Designing a minibinder for an AAA-type ATPase core domain

The target, an ATPase AAA-type core domain-containing protein, poses a problem of mixed chemistry. Its binding site sets helical leucines beside charged side chains and loops bearing aromatic rings, so a binder has to cover greasy surface without cutting polar groups off from water and leaving them unpartnered. The starting design is a three-helix minibinder of 67 residues.

Target sequence: MDNPFLFIVPRKDEKIINMKKFRENLREELDKCIKGGVVISLVGDYGSGKTLLLREVKRYAKRRKNCEVIEFNVAHDILDKVFSLREEKKDVIIFIDQFDLLAGADEEHFKNILEALRGKTIEGMTFVIALTPSTLKYISKLDKGFYNMLRKFEIPPLSYEDAKKLIITRLNEVREKESDSLAPFTEEEVRELYEKSKGNPRLLLLLCSSLYDRKMR

Starting binder sequence: SELEREFKEAFFELFELVDKVKNEEDKKKLKKAYEKFLKVVKKFGGNNEQVMEVYFYMKEVYQKIMQ

Structure prediction before any mutation:
């Protein structure tokens, strides 16, 4: 039976494990902010679920009446795209995925992007971006004004109980009968993997993948 | 698959070292493990979202240690 914890080939849509209250709060804040003048930031390490959460927020925004959702790719022409934004009668929300890649580019170019976003936000537009904590810190040094506009939603690490739920869910994909058992793992092994992962879902699944291979040899 | 196995082996070797760096000899070991990890990541061609998330995570950890 194949290892249920890591696939090189993309799987079916993964879903965010728990965080129901966090997700409800995020949607409520979006509803308040959709009229413009704010930058909503989803803050979390790589592998924390930023992309899945961003995708969820985007779907939520698209279901709203009189709301236009715009997606910007990380590309050299992003400044031109930002400057071309026009005020419209309906609410406009602009999503920028992989915003951290812009932070890794030319510092002067990144400063210009932050300044442009700040200007359009002051003009009343709403942006939704995803950031690592490292990028957030870098922004605070480069453009304090933009930093101060951010409404930050920090993605919580998995609790130990949620980590166990994630593991059991994956194990059940290869079981004949669903179970609450952690087998072939022991509770002690799972606790150790969880500690090593620091509650990062991607790292947890990868660590589980390695342990599973050893157990099922 | 063989490529997935290579990825997990390279990752595990690197991950076990990151918390144990205390001196320049440890940094040399870490660098070798990181370079091996990069070679395996490149075989995926940037098209695997899961691999790229792990790559970016380890890149940040590595850069922080080697500062």

All structures and binding outcomes here are computed predictions, and experiments might show something different. Each variant is made from, and compared with, the best design so far, called the incumbent.

1. Is F12E/E16D/D19N/F56G neutral as far as binding goes? Result: No, it is predicted to be beneficial. In helix 1, binder Phe12 only grazes target Arg214, whereas Glu12 forms a salt bridge with it. Shortening binder Glu16 to Asp gives up a salt bridge to target Lys196, and position 19 makes no lasting contact before or after. In helix 3, binder Phe56 lies against target Tyr46 and Leu101, while Gly56 just brushes Tyr46. The new charge pair plausibly outweighs these losses, though no change is tested alone. This variant becomes the incumbent.

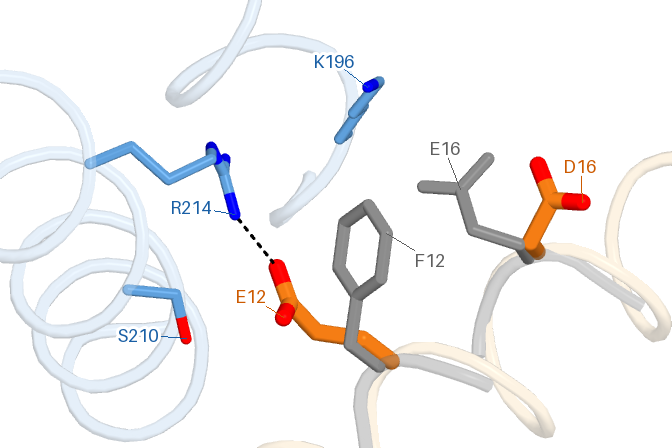
F12E and E16D near target Lys196, Ser210 and Arg214, with old side chains in gray, new ones in orange and target residues in blue. The close-ups each come from a single predicted structure, whose polar contacts are dashed; the discussion ignores those that don't recur across predictions.

2. What is the expected binding outcome of F7W/F11W/E53R? Result: Probably greatly diminished binding. In the incumbent's helix 1, Phe7 rests on the target's own Phe7 and Leu206, and Phe11 covers target Leu203, Leu206 and Leu207. Binder Glu53, in helix 3, touches target Gly47 and pairs with Arg202. The variant cannot be placed reliably, so any explanation is inference: tryptophans may be too bulky here, and Arg53 would face another positive charge. The incumbent stays.

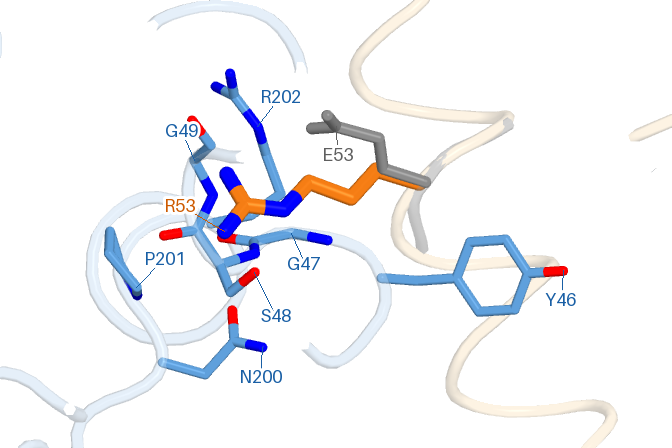
E53R, overlaid on the incumbent's pose, with target residues including Tyr46, Gly47 and Arg202.

3. Does E4I/K8F/F44N favour binding or disfavour it? Result: It is predicted to disfavour it strongly. Binder Lys8, in helix 1, hydrogen-bonds to target Ser209 and forms a salt bridge with Asp213, neither of which a phenyl ring can do. Binder Glu4 (helix 1) and Phe44 (helix 2) both lean on target Ile8, and Glu4 also hydrogen-bonds to the backbone of target Phe7. No dependable complex emerges, and the blame cannot be divided among the changes. The variant is dropped.

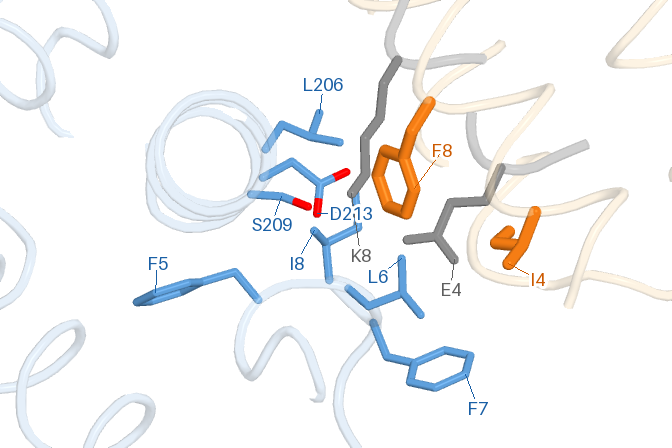
K8F and E4I with target residues including Phe7, Ile8, Ser209 and Asp213.

4. Is Q50Y/E53N/E60V likely to make the binder stickier toward the target? Result: No, it is expected to be far less sticky. In the incumbent's helix 3, Gln50 sits against target Phe7 and Arg202, Glu53 pairs with that arginine, and Glu60 touches target Tyr46 and hydrogen-bonds to Ser134. Valine would remove the like-charge pairing of binder Glu60 with target Asp45, but also that hydrogen bond, and Asn53 cannot form a salt bridge. Lost polar partners may explain the decline, although the variant's position is uncertain. Nothing is kept.

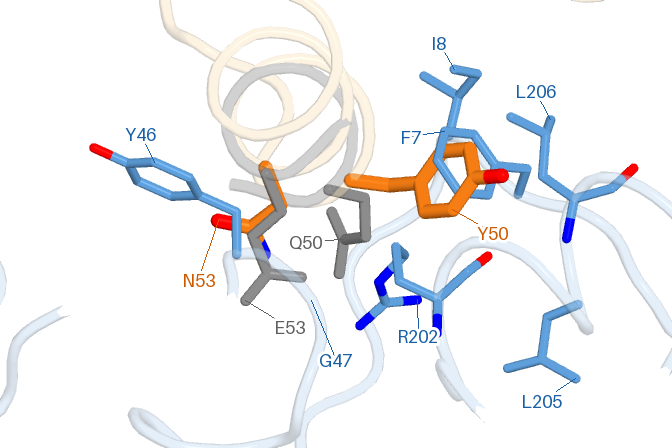
Q50Y and E53N, overlaid on the incumbent's pose, near target Phe7, Gly47 and Arg202.

5. What happens to binding of the target when the binder carries E4S/V51I/E53L/E60Q? Result: Predicted binding deteriorates sharply. Binder Val51, in helix 3, only skims target Phe7 and Ile8. The other changes remove the glutamates that reach the target's Phe7 backbone, Arg202 and Ser134. With no trustworthy pose to inspect, one reasonable suspect is binder Leu53, which offers hydrocarbon where the arginine had an opposite charge. The incumbent stands.

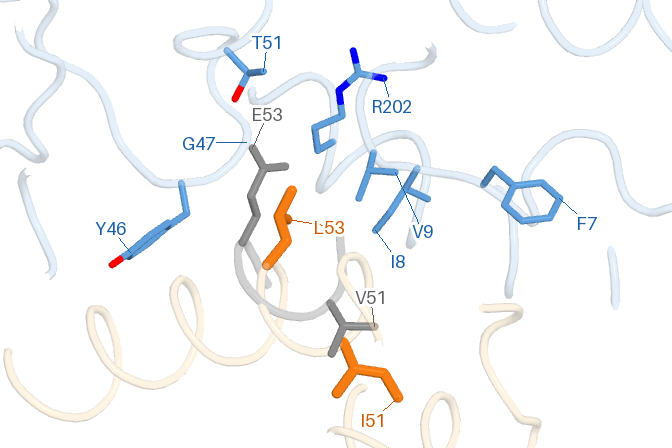
E53L and V51I near target Phe7, Ile8, Gly47 and Arg202.

6. Is E4L/F44L/E49K/Q50E neutral for binding? Result: No, it is predicted to be highly detrimental. Binder Glu49, in helix 3, forms a salt bridge with target Arg55, which a lysine would tend to repel. Q50E adds a charge beside target Phe7 and Arg202, while the leucines replace side chains that rest on target Ile8. Any of these could contribute, and the modelled complex is too uncertain to tell them apart. The changes are discarded.

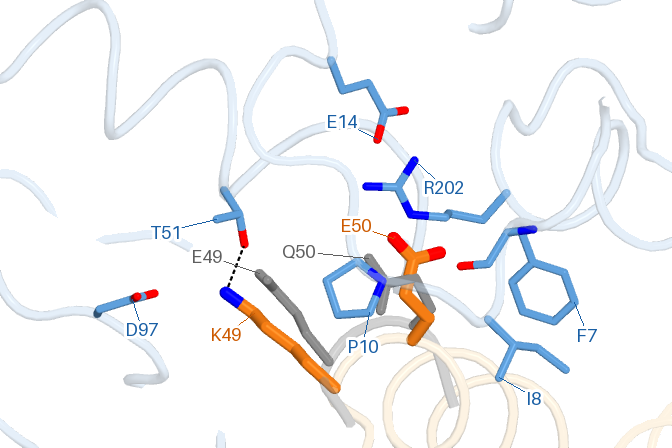
Q50E and E49K with target residues including Phe7, Ile8, Thr51 and Arg202.

7. What is the expected binding outcome of E4G/F15L/E49R? Result: Probably diminished binding. Binder Gly4 loses the glutamate's hold on target Phe7 and Ile8, and Arg49 loses the salt bridge to target Arg55. In helix 1, binder Leu15 meets target Lys196 and Leu207, as Phe15 does. The binder also shifts: its Gln50 now touches target Ile8 and takes over from its Asn48 in hydrogen-bonding to that residue's backbone, while its Phe7 and Phe44 leave target Phe7 and Ile8, respectively. A looser grip on this target loop may be part of the cost. The incumbent remains.

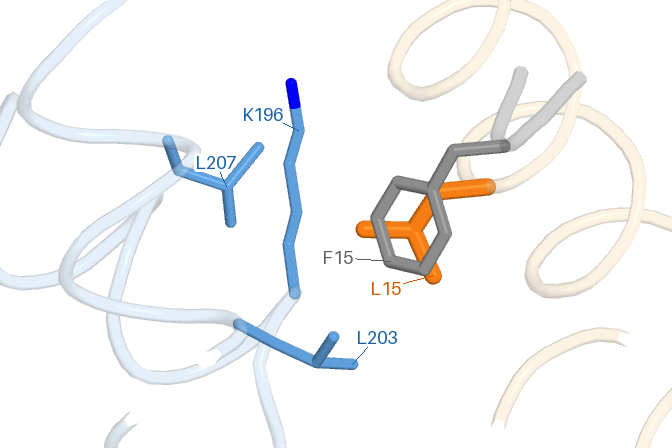
F15L with target Lys196, Leu203 and Leu207.

8. Does E9D/L38V/V61Q favour binding or disfavour it? Result: It favours it, according to the prediction. Binder positions 9, 38 and 61 lie in helices 1, 2 and 3, respectively, and none keeps steady contact with the target before or after. The contacts therefore do not explain the gain. All three changes pass into the new incumbent.

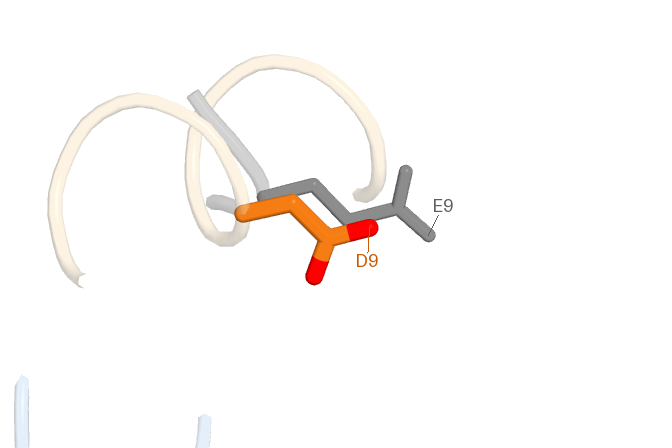
E9D, with no target residue near enough to be drawn.

9. Is E4H/F7L/F11Y/E12Q likely to make the binder stickier? Result: No, it is predicted to be much less sticky. The incumbent uses these helix 1 positions to meet target Ile8, Phe7, the leucine patch (Leu203, Leu206 and Leu207) and Arg214. The variant finds no convincing placement. Binder Leu7 may fill less space than the ring it replaces, Tyr11 may press a hydroxyl against the leucines, and Gln12 lacks the charge for a salt bridge. None of the changes is carried forward.

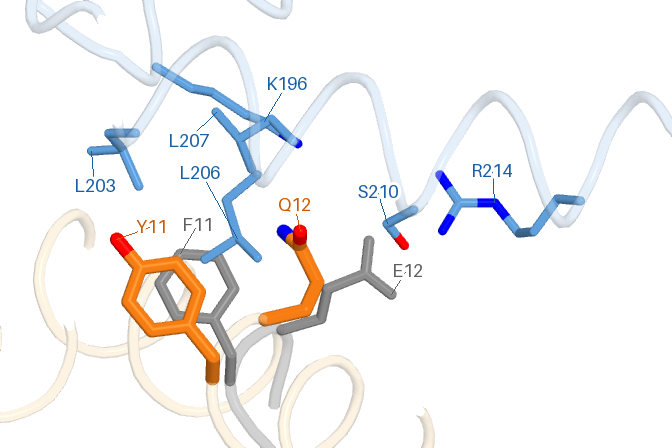
F11Y and E12Q near target Leu203, Leu206, Leu207 and Arg214.

10. What happens to binding when the binder carries F7L/K8S/F15Y? Result: Modelled binding deteriorates severely. In the incumbent, Phe7 and Lys8 both touch target Leu206, and Phe15 lies over target Lys196, Leu203 and Leu207. The new contacts cannot be read with confidence, but smaller residues at binder positions 7 and 8 could leave Leu206 less covered, and serine cannot replace the salt bridge to target Asp213. Binder Tyr15 also brings a polar group toward mostly nonpolar surface. The incumbent is retained.

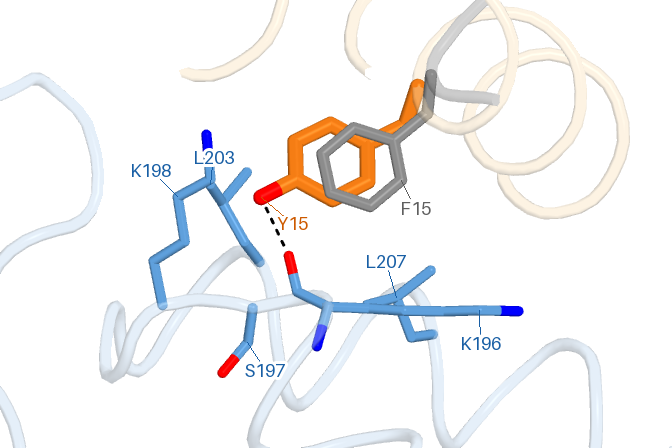
F15Y with target residues including Lys196, Leu203 and Leu207.

11. Is F7E/K8D/F44L neutral as far as binding goes? Result: No, it is computed to be very detrimental. Binder Glu7 would put a carboxylate where a ring meets target Phe7 and Leu206, and Asp8 would face target Asp213 with like charge. Binder Leu44 trims the side chain beside target Ile8. Buried charge and repulsion are plausible causes, though there is no reliable structure to confirm them. The variant is set aside.

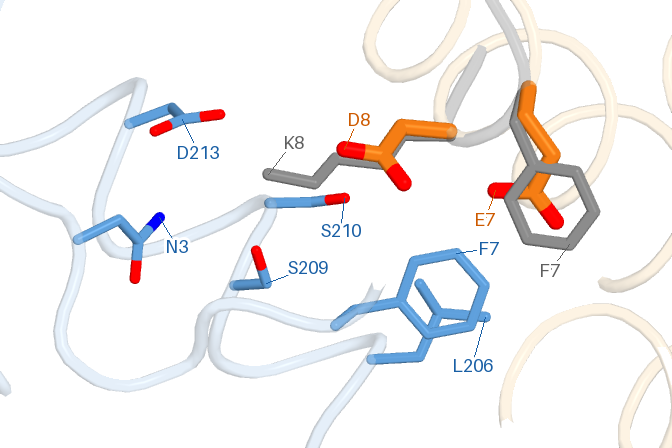
K8D and F7E, overlaid on the incumbent's pose, near target Phe7, Leu206, Ser209 and Asp213.

12. What is the expected binding outcome of K8M/Q50L/E60M? Result: Probably much weaker binding. Each change swaps a polar interface residue for a nonpolar one, and the binder no longer has a well-defined seat. Methionine resembles the stem of binder Lys8 but lacks the ammonium group that engages target Ser209 and Asp213. Binder Leu50 has no amide to present beside target Arg202, and Met60 is a poor partner for target Ser134. Added grease apparently does not repay these losses. The incumbent holds.

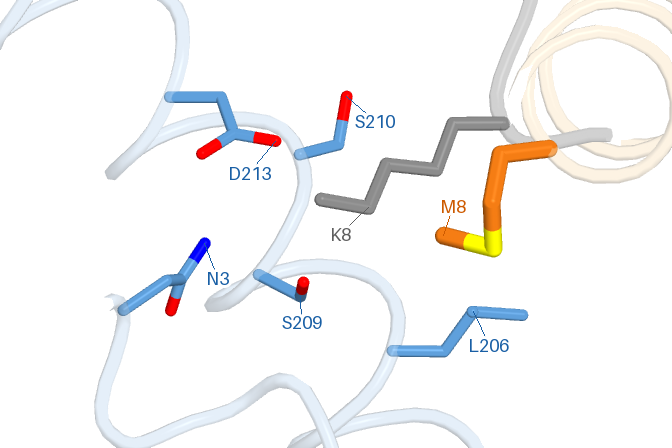
K8M near target Leu206, Ser209, Ser210 and Asp213.

13. Does S1Q/K8M/F11E/E60M favour binding or disfavour it? Result: It heavily disfavours it in the prediction. Binder Ser1, at the chain's tip, has no persistent target contact. The methionines again remove polar groups, and binder Glu11 would set a charge on the leucine patch in place of a ring. That is likely costly, but the pose is unresolved and K8M/E60M also appears in variant 12, so F11E cannot be singled out. The incumbent is unchanged.

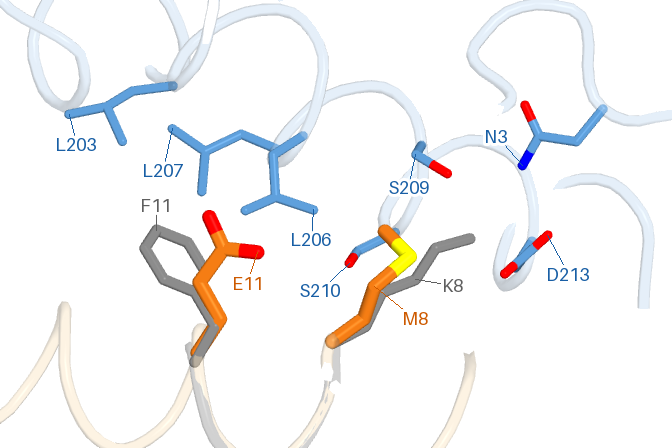
K8M and F11E, overlaid on the incumbent's pose, near target Leu203, Leu206, Leu207 and Asp213.

14. Is E4I/F15L/K59R likely to make the binder stickier toward the target? Result: Yes, it is predicted to be stickier. In helix 3, binder Arg59 hydrogen-bonds to target Tyr46, whereas Lys59 has no steady partner. Binder Ile4 keeps the contact with target Ile8, and Leu15 stays on target Lys196 and Leu207 while losing Leu203. Elsewhere, binder Glu12 gains a hydrogen bond to target Ser210, and binder Phe44 slips off Ile8. Arginine's reach and a nonpolar match for Ile8 may both help. E4I and F15L also occur in variants 3 and 7, respectively, which suggests that their companions there account for much of the damage. This variant becomes the incumbent.

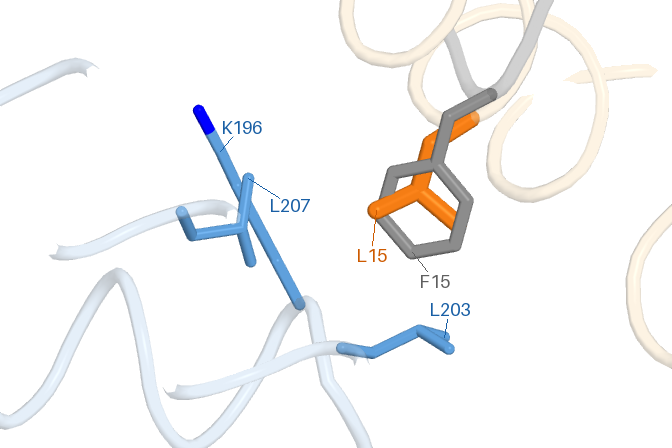
F15L beside target Lys196, Leu203 and Leu207.

15. What happens to binding of the target when the binder carries Q63N? Result: Predicted binding improves. Neither glutamine nor asparagine at this helix 3 position makes sustained contact with the target. Elsewhere, binder Phe44 returns to target Ile8, and binder Arg5 comes near the like-charged target Arg217. The gain belongs to this lone change, but it seems indirect and the contacts do not reveal how it arises. Q63N is kept.

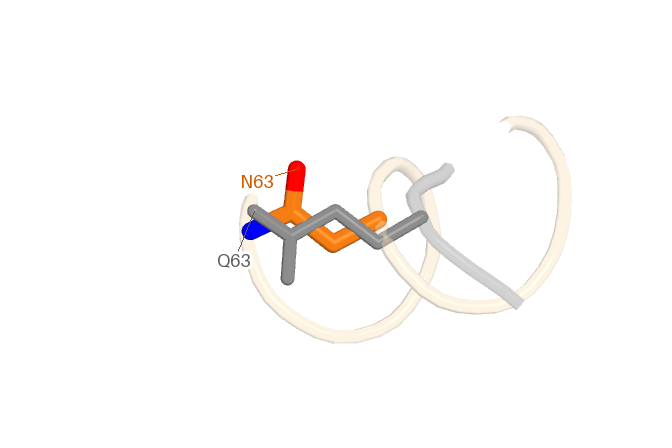
Q63N, with no target residue close enough to be shown.

Variant 15 is the best design overall and is predicted to bind far better than the starting design, with a confidently modelled interface. It carries E4I/E9D/F12E/F15L/E16D/D19N/L38V/F56G/K59R/V61Q/Q63N.

Final binder sequence: SELIREFKDAFEELLDLVNKVKNEEDKKKLKKAYEKFVKVVKKFGGNNEQVMEVYGYMREQYNKIMQ

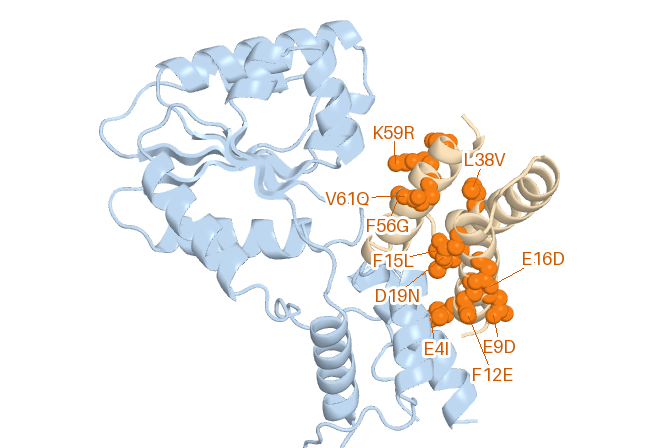
The whole final complex, with the target in pale blue, the binder in pale orange and side chains that differ from the start as orange spheres.

The predictions favour a nonpolar centre over target Leu203, Leu206 and Leu207, supplied by binder Phe7, Phe11, Val54 and Tyr57, with leucine or phenylalanine at position 15. The target's Phe7 and Ile8 loop is held by binder Ile4, Phe44, Gln50 and Val51, while binder Asn48 hydrogen-bonds to its backbone.

Around that centre, they favour complementary polar side chains: binder Lys8 for target Ser209 and Asp213, Glu12 for target Ser210 and Arg214, Glu53 for target Arg202, and Arg59 for target Tyr46. In the final model, binder Asp16 and Asn19 also engage target Lys196, through a salt bridge and a backbone hydrogen bond, respectively.

They argue against resizing binder Phe7 or Phe11 or making them polar, and against removing or reversing the charges of binder Lys8 and Glu53. Every variant that replaces binder Phe44, Glu49, Gln50 or Glu60 also fares worse, even though Glu60 sits near the like-charged target Asp45. These warnings all come from combined changes, so they support the overall pattern of a snug nonpolar centre with a charge-matched rim more firmly than any single residue choice.